How does a small helical protein get a grip on a surface that is partly oily and partly charged? The site we are looking at mixes aromatic and aliphatic side chains with glutamines, glutamates and exposed backbone. Covering the nonpolar parts releases water, but any polar group buried along the way needs a new partner. Our target is an integron-associated effector binding protein domain-containing protein from Pasteurellaceae, possibly just one domain of it.

Here is the target sequence: MKLYPIITKTFDQTATGEDFQQLWQSVELPENSQCYGVYFNYQDNGNRYEFAIATETPNDNAPIVLDDLTWYEKFSTKVEHLGETWDTICRKGKQGLLRRAFTVDFEQYQPDGRVDVFVSIVAHC

And here is our starting design, an 89-residue minibinder: HPPPSPSSRRRRRRLIRELRALYREVQALMDELMRRRPDMNANGLYYMFPIIRRAYRRVQRGEATEASLRRAVARARRLIAILRRLLAQ

Here is the predicted structure of the unmutated complex.
Amino acid sequence: MKLYPIITKTFDQTATGEDFQQLWQSVELPENSQCYGVYFNYQDNGNRYEFAIATETPNDNAPIVLDDLTWYEKFSTKVEHLGETWDTICRKGKQGLLRRAFTVDFEQYQPDGRVDVFVSIVAHC
Amino acid sequence: HPPPSPSSRRRRRRLIRELRALYREVQALMDELMRRRPDMNANGLYYMFPIIRRAYRRVQRGEATEASLRRAVARARRLIAILRRLLAQ
Repeated sequence: MKLYPIITKTFDQTATGEDFQQLWQSVELPENSQCYGVYFNYQDNGNRYEFAIATETPNDNAPIVLDDLTWYEKFSTKVEHLGETWDTICRKGKQGLLRRAFTVDFEQYQPDGRVDVFVSIVAHC
Repeated sequence: HPPPSPSSRRRRRRLIRELRALYREVQALMDELMRRRPDMNANGLYYMFPIIRRAYRRVQRGEATEASLRRAVARARRLIAILRRLLAQ
């Protein structure tokens, strides 16, 4: 699966809701494409990363390539609960209950307001 | 394909007016939420804005169908309900 960024920004632990709002307000989404929020290029033990608003519609930007999802944990939620879902993921990661790999994590937005969060986990072989 | 019927044109005009009003309300409620709750993680809510904006731009280009208008109105109403609930907390 290839995800083509429309816009990418580097964030760290000082990122605010306003910073993400500005990105989402600036983007033009292509017709009939599923939208993704992609967290990648993690640095500083996950405290610094790149975030891209992406779709499967090809463009001139380098794609983020996901060959398979074998080593992913899926968290299904709704747009209004996405923040709480990420709080749960982060808490489980810090507690050792979720072995996060910090490769590429992503949000897959559904047409009906559902969101699936895919979190990379440590491969077991 | 056949031209839209008079009743279909009336339904489309009503949906267009409604979407325009809802789009303005979404913008206002999003701005209010960010002013009152700047530390809230609202990424899922931010995503809905470009979806509604895309539907509104289809209206401006004359490309909106009745089906696409109904979907856009429903999404905008859902977002407004969520925003109002969050602002009431």

No experiment stands behind what I say about binding; the structures and the outcomes are all predictions.

The binder has three helices, and the second makes most of the contacts. Its Y46 and Y47 lie against the target's W24, while its arginines reach toward the target loop running from V27 to E31. Each trial starts from the running best and is compared with it.

We begin in the binder's first helix, where the design bearing M30Q is predicted to perform like the running best. The methionine only grazes the target's Q21, and the glutamine grazes Q21 and Q25. Such light contact apparently leaves little to gain from a polar tip, so we keep the methionine.

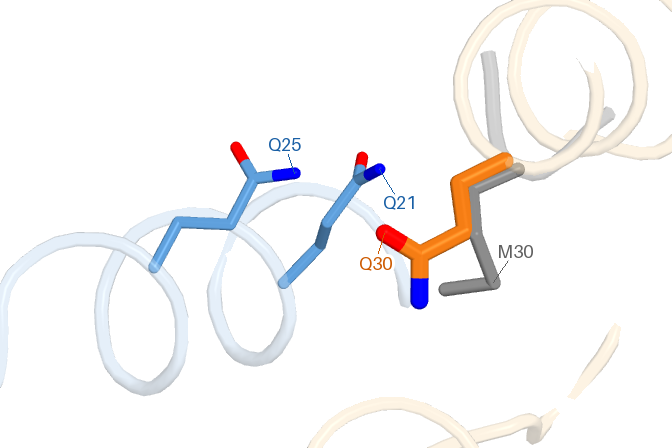
M30Q beside target Q21 and Q25, with the old side chain in gray, the new one in orange and the target's residues in blue. Only one of the repeated predictions is pictured each time, with dashes for its possible hydrogen bonds; a bond that most other predictions lack is treated as absent in the text.

As for G44Q, the binder ends up binding far worse in the prediction. This glycine, in the second helix, sits just within reach of the target's V79, L82 and Y109. With glutamine there, no reliable bound structure emerges. My inference is that glycine lets the helix approach closely, and a long side chain has nowhere to go.

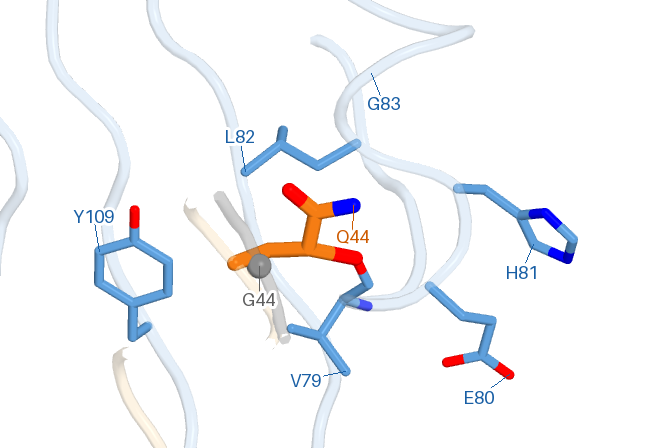
G44Q among target V79, L82, G83 and Y109.

The computed affinity conferred by M30H trails that of the running best. The faint contact with target Q21 gives way to a complex whose arrangement is uncertain. Perhaps a rigid ring fits less easily than flexible methionine or glutamine, but the contacts do not tell us.

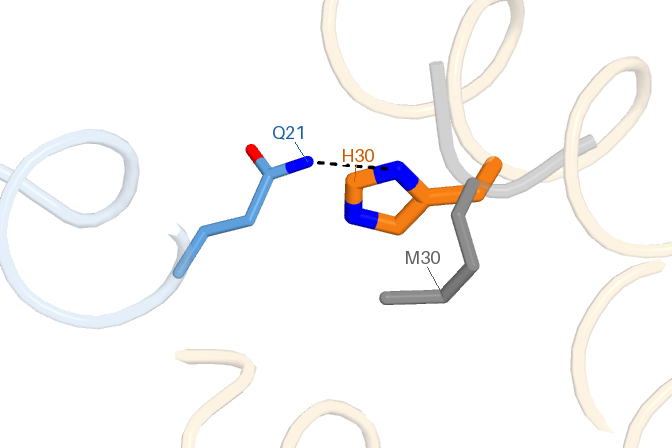
M30H near target Q21.

The binder bearing Y47D is predicted to underperform the running best by a wide margin. The tyrosine, on the second helix, rests against the target's W24, C35 and Y109, whereas the aspartate variant cannot be placed with confidence. We have probably paid twice, removing a broad ring and putting a charge in nonpolar surroundings.

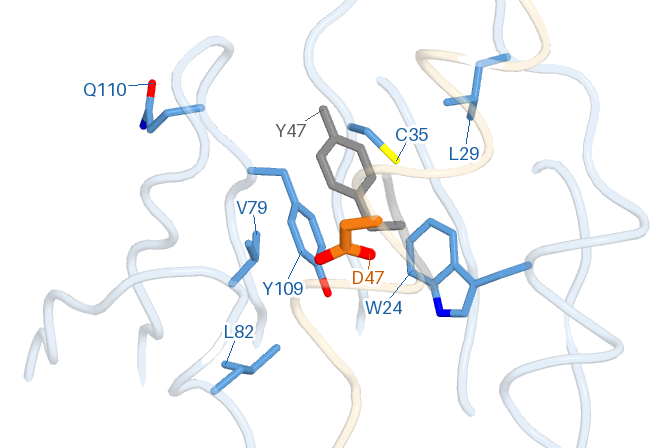
Y47D, with the variant laid onto the earlier design's pose, among target W24, L29, C35 and Y109.

With R54N, farther along that helix, the binder is expected to bind about as well as before. Arginine hydrogen-bonds to the backbone of target P30 and lies against E31. Asparagine instead bonds to the backbone of L29 and touches E28, while the binder's R61 and R71 pick up salt bridges to target E28 and E31. One polar arrangement seems to stand in for another, and R54 stays.

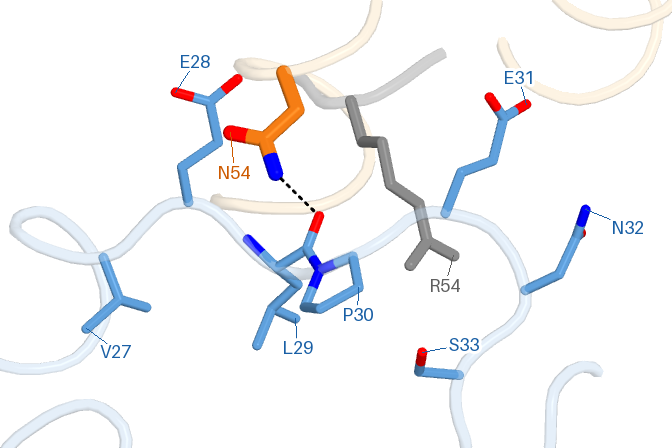
R54N along the target stretch from V27 to S33.

The predicted affinity conferred by F49I exceeds that of the running best. Both side chains lean from the second helix onto target Q25. Elsewhere, the binder's R53 gains a salt bridge to target E28, while its M48 and R75 lose contact with target V79 and P111. A smaller side chain may let the helix settle differently, though the contacts offer no clear cause. We carry I49 forward.

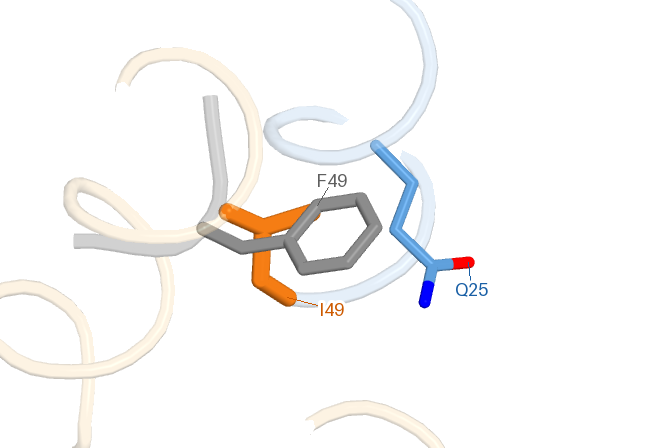
F49I next to target Q25.

The binder bearing I49A and R57L together falls far below the running best in predicted binding. Alanine no longer holds contact with target Q25, and leucine gives up the arginine's salt bridge to E28. The binder's R53 also loses its bridge to that glutamate. Lost packing and lost charge pairing are both plausible causes, and this trial cannot separate them.

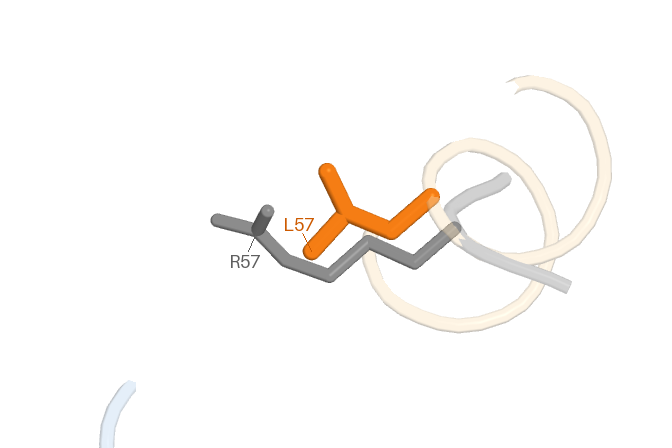
R57L, with the old binder laid onto the new pose and no target residue close enough to be drawn.

As for R54A, the modelled binder ends up binding worse. In the running best, the arginine bonds to the backbone of target L29 and P30 and rests on E31; alanine merely brushes L29. Remember that asparagine was tolerated here. That suggests the position needs a hydrogen-bond donor for the target's backbone more than it needs a charge.

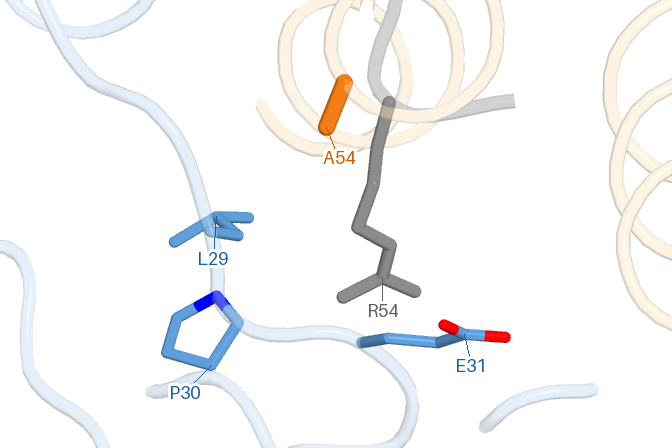
R54A facing target L29, P30 and E31.

In the third helix, the affinity conferred by R78H is predicted to roughly equal that of the running best. The arginine hardly reaches target D112, and histidine makes no lasting contact with the target. There is apparently little here to lose, and we keep the arginine.

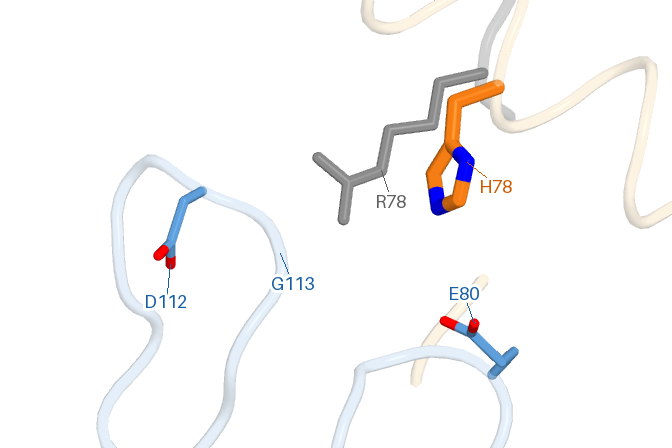
R78H near target E80, D112 and G113.

The binder bearing Y46F is predicted to outperform the running best by a wide margin. Both rings pack against the target's G17, F20, Q21 and W24, but phenylalanine lacks the hydroxyl that bonds to the backbone of G17. Why would giving up a hydrogen bond help? A hydroxyl must shed water to enter an interface, and this bond may not repay that cost, or may hold the ring awkwardly. The binder's Q27 also gains a hydrogen bond to target Q25. F46 joins the running best.

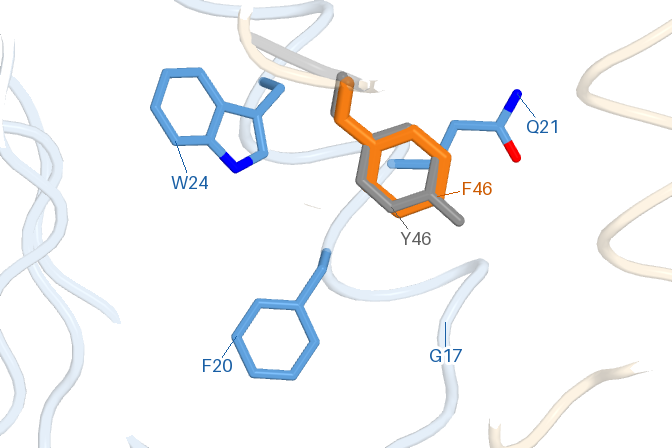
Y46F against target G17, F20, Q21 and W24.

With F46I, the binder ends up with far worse predicted binding. Isoleucine still touches target F20, Q21 and W24, but no longer reaches G17, and the binder's Q27 loses its new bond. Being hydrophobic is evidently not enough. A flat ring probably fills this space in a way that a short, branched chain cannot.

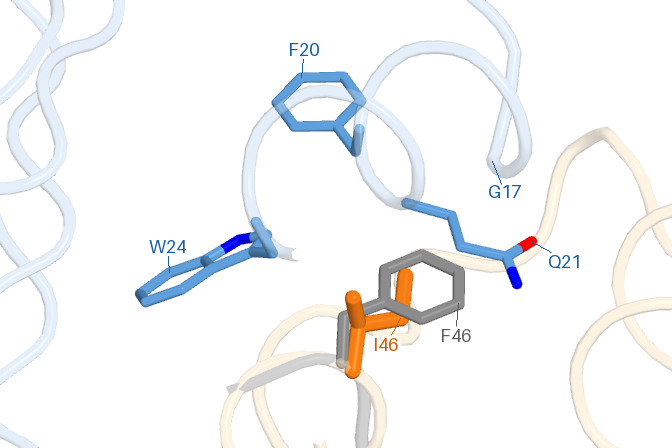
F46I beside target G17, F20, Q21 and W24.

The computed affinity conferred by F46R with Y47I trails that of the running best by a long way. Both rings that lay against target W24 are gone, and no dependable pose remains. Burying a charge at binder position 46 and shrinking position 47 could each be costly, so we cannot apportion the blame.

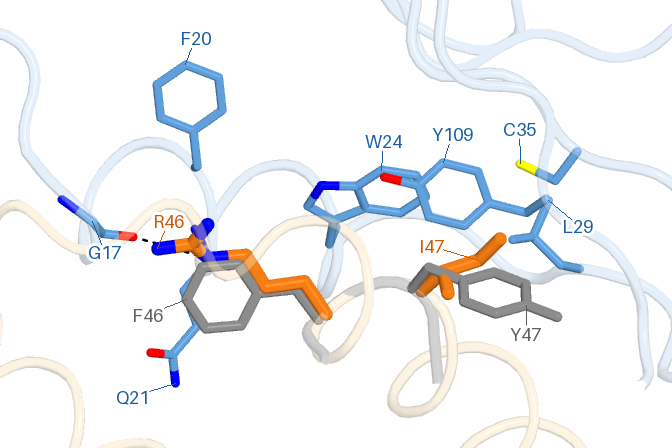
F46R and Y47I amid target F20, W24, C35 and Y109.

The binder bearing F46W and Y47F is expected to underperform the running best. Tryptophan keeps target F20, Q21 and W24 but loses G17. Phenylalanine at binder position 47 keeps the tyrosine's partners and adds target Q110 and P111. I suspect the larger tryptophan fits poorly, but with two substitutions at once that remains a guess.

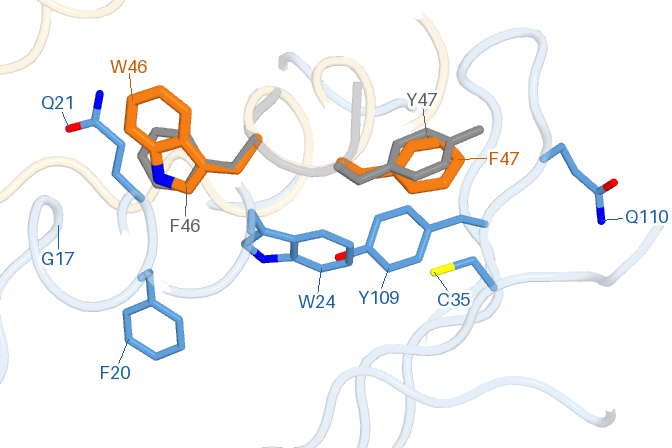
F46W and Y47F with target G17, F20, Q21, W24, C35, Y109 and Q110.

As for M34F, in the first helix, the binder ends up binding far worse in the model. Methionine rests on target G17, and phenylalanine touches both G17 and Q21. Meanwhile, the binder's N43 loses its hydrogen bond to target W24. The stiff ring may push the binder out of its seat, so an added contact need not mean a better fit.

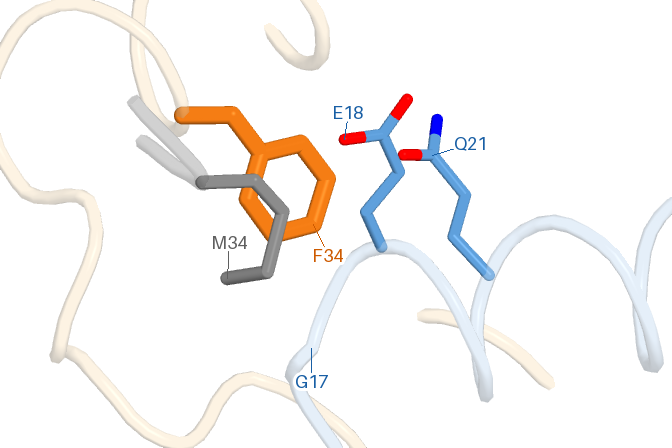
M34F near target G17, E18 and Q21.

The predicted affinity conferred by N43Y falls short of the running best. This asparagine, early in the second helix, packs on target F20 and hydrogen-bonds to W24 and Y39. Tyrosine trades all of that for contact with L82. The binder's P38 also loses a backbone hydrogen bond to target G17. A compact amide seems to satisfy polar groups here that a bulky ring cannot.

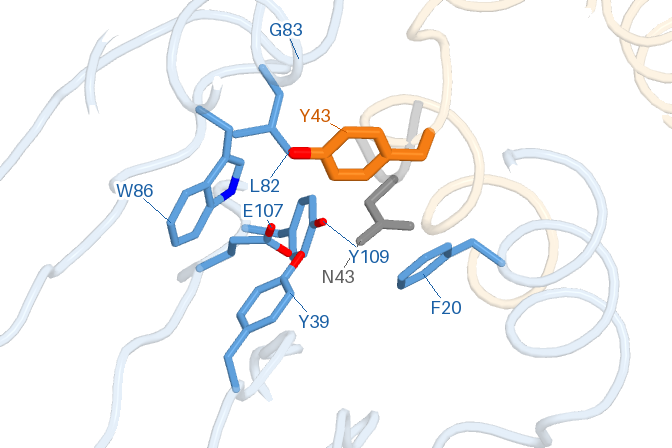
N43Y among target F20, Y39, L82, E107 and Y109.

The binder bearing Y47F and P50Q is predicted to outperform the running best. Phenylalanine retains target W24, C35 and Y109 and adds L29 and Q110. Glutamine keeps the proline's contacts with W24 and L29, gives up V27, and gains a hydrogen bond to the backbone of W24. The binder's N41 also finds hydrogen bonds to target Y39 and E107. Removing a hydroxyl may ease burial, and replacing proline may relax the helix, but neither substitution is tested alone. We carry both forward.

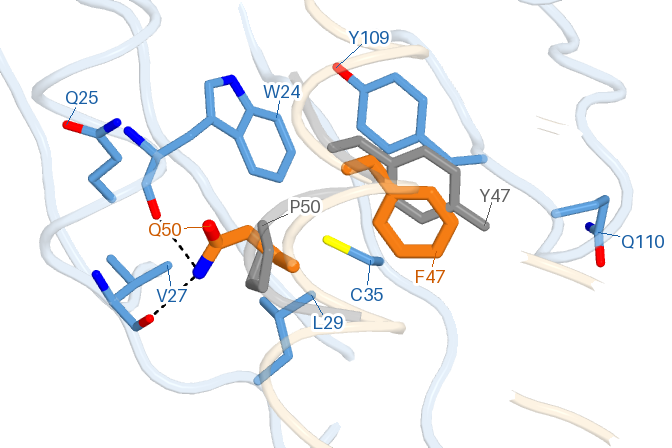
Y47F and P50Q with target W24, V27, L29, C35, Y109 and Q110.

With R54Q, the binder is expected to bind about as well as before. Glutamine gives up the arginine's salt bridge to target E31 and its bond to P30, but still bonds to the backbone of L29 and packs on E28 and L29. As with asparagine, a donor appears to be sufficient. The running best keeps R54.

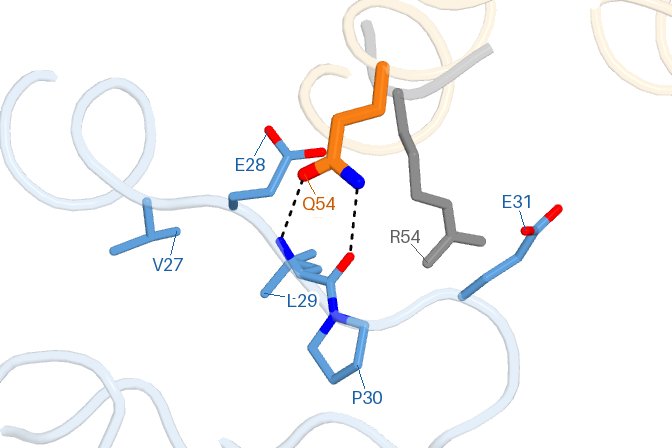
R54Q along the target loop from V27 to E31.

The best design overall therefore carries Y46F, Y47F, F49I and P50Q. It is predicted to bind far better than the starting design, with a confidently modelled interface.

Here is its sequence: HPPPSPSSRRRRRRLIRELRALYREVQALMDELMRRRPDMNANGLFFMIQIIRRAYRRVQRGEATEASLRRAVARARRLIAILRRLLAQ

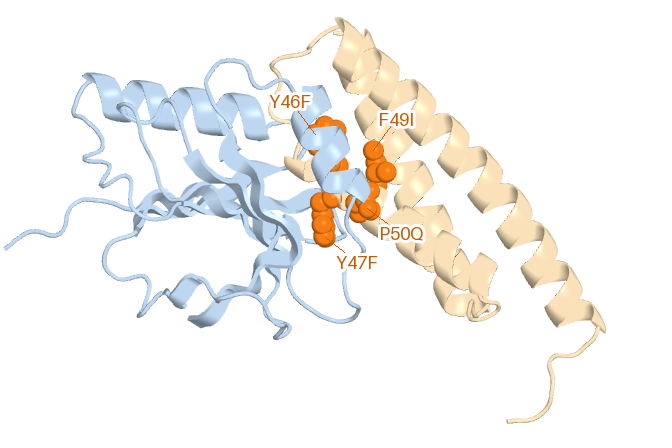
The whole final complex, with the target in pale blue, the binder in pale orange and the side chains that differ from the start as orange spheres.

So what does this target want? The predictions favor an aromatic core around its W24, with phenylalanine at binder position 46 and a ring at 47, where phenylalanine does well in combination with glutamine at 50. They favor isoleucine over phenylalanine at binder position 49. Beside that core, they favor a compact hydrogen-bonding asparagine at 43, glycine at 44 and flexible methionine at 34.

Toward the target's acidic loop, the predictions favor a hydrogen-bond donor at binder position 54, whether arginine, asparagine or glutamine. The best design also pairs its R57, R58 and R61 with target E28 and E31, although none of those arginines is tested alone.

What the predictions disfavor is added bulk at binder positions 34, 43 and 44, histidine at 30, and exchanging the core rings for charged or branched side chains. They also warn against cutting 54 back to alanine, or stripping the contacts at 49 and 57 together.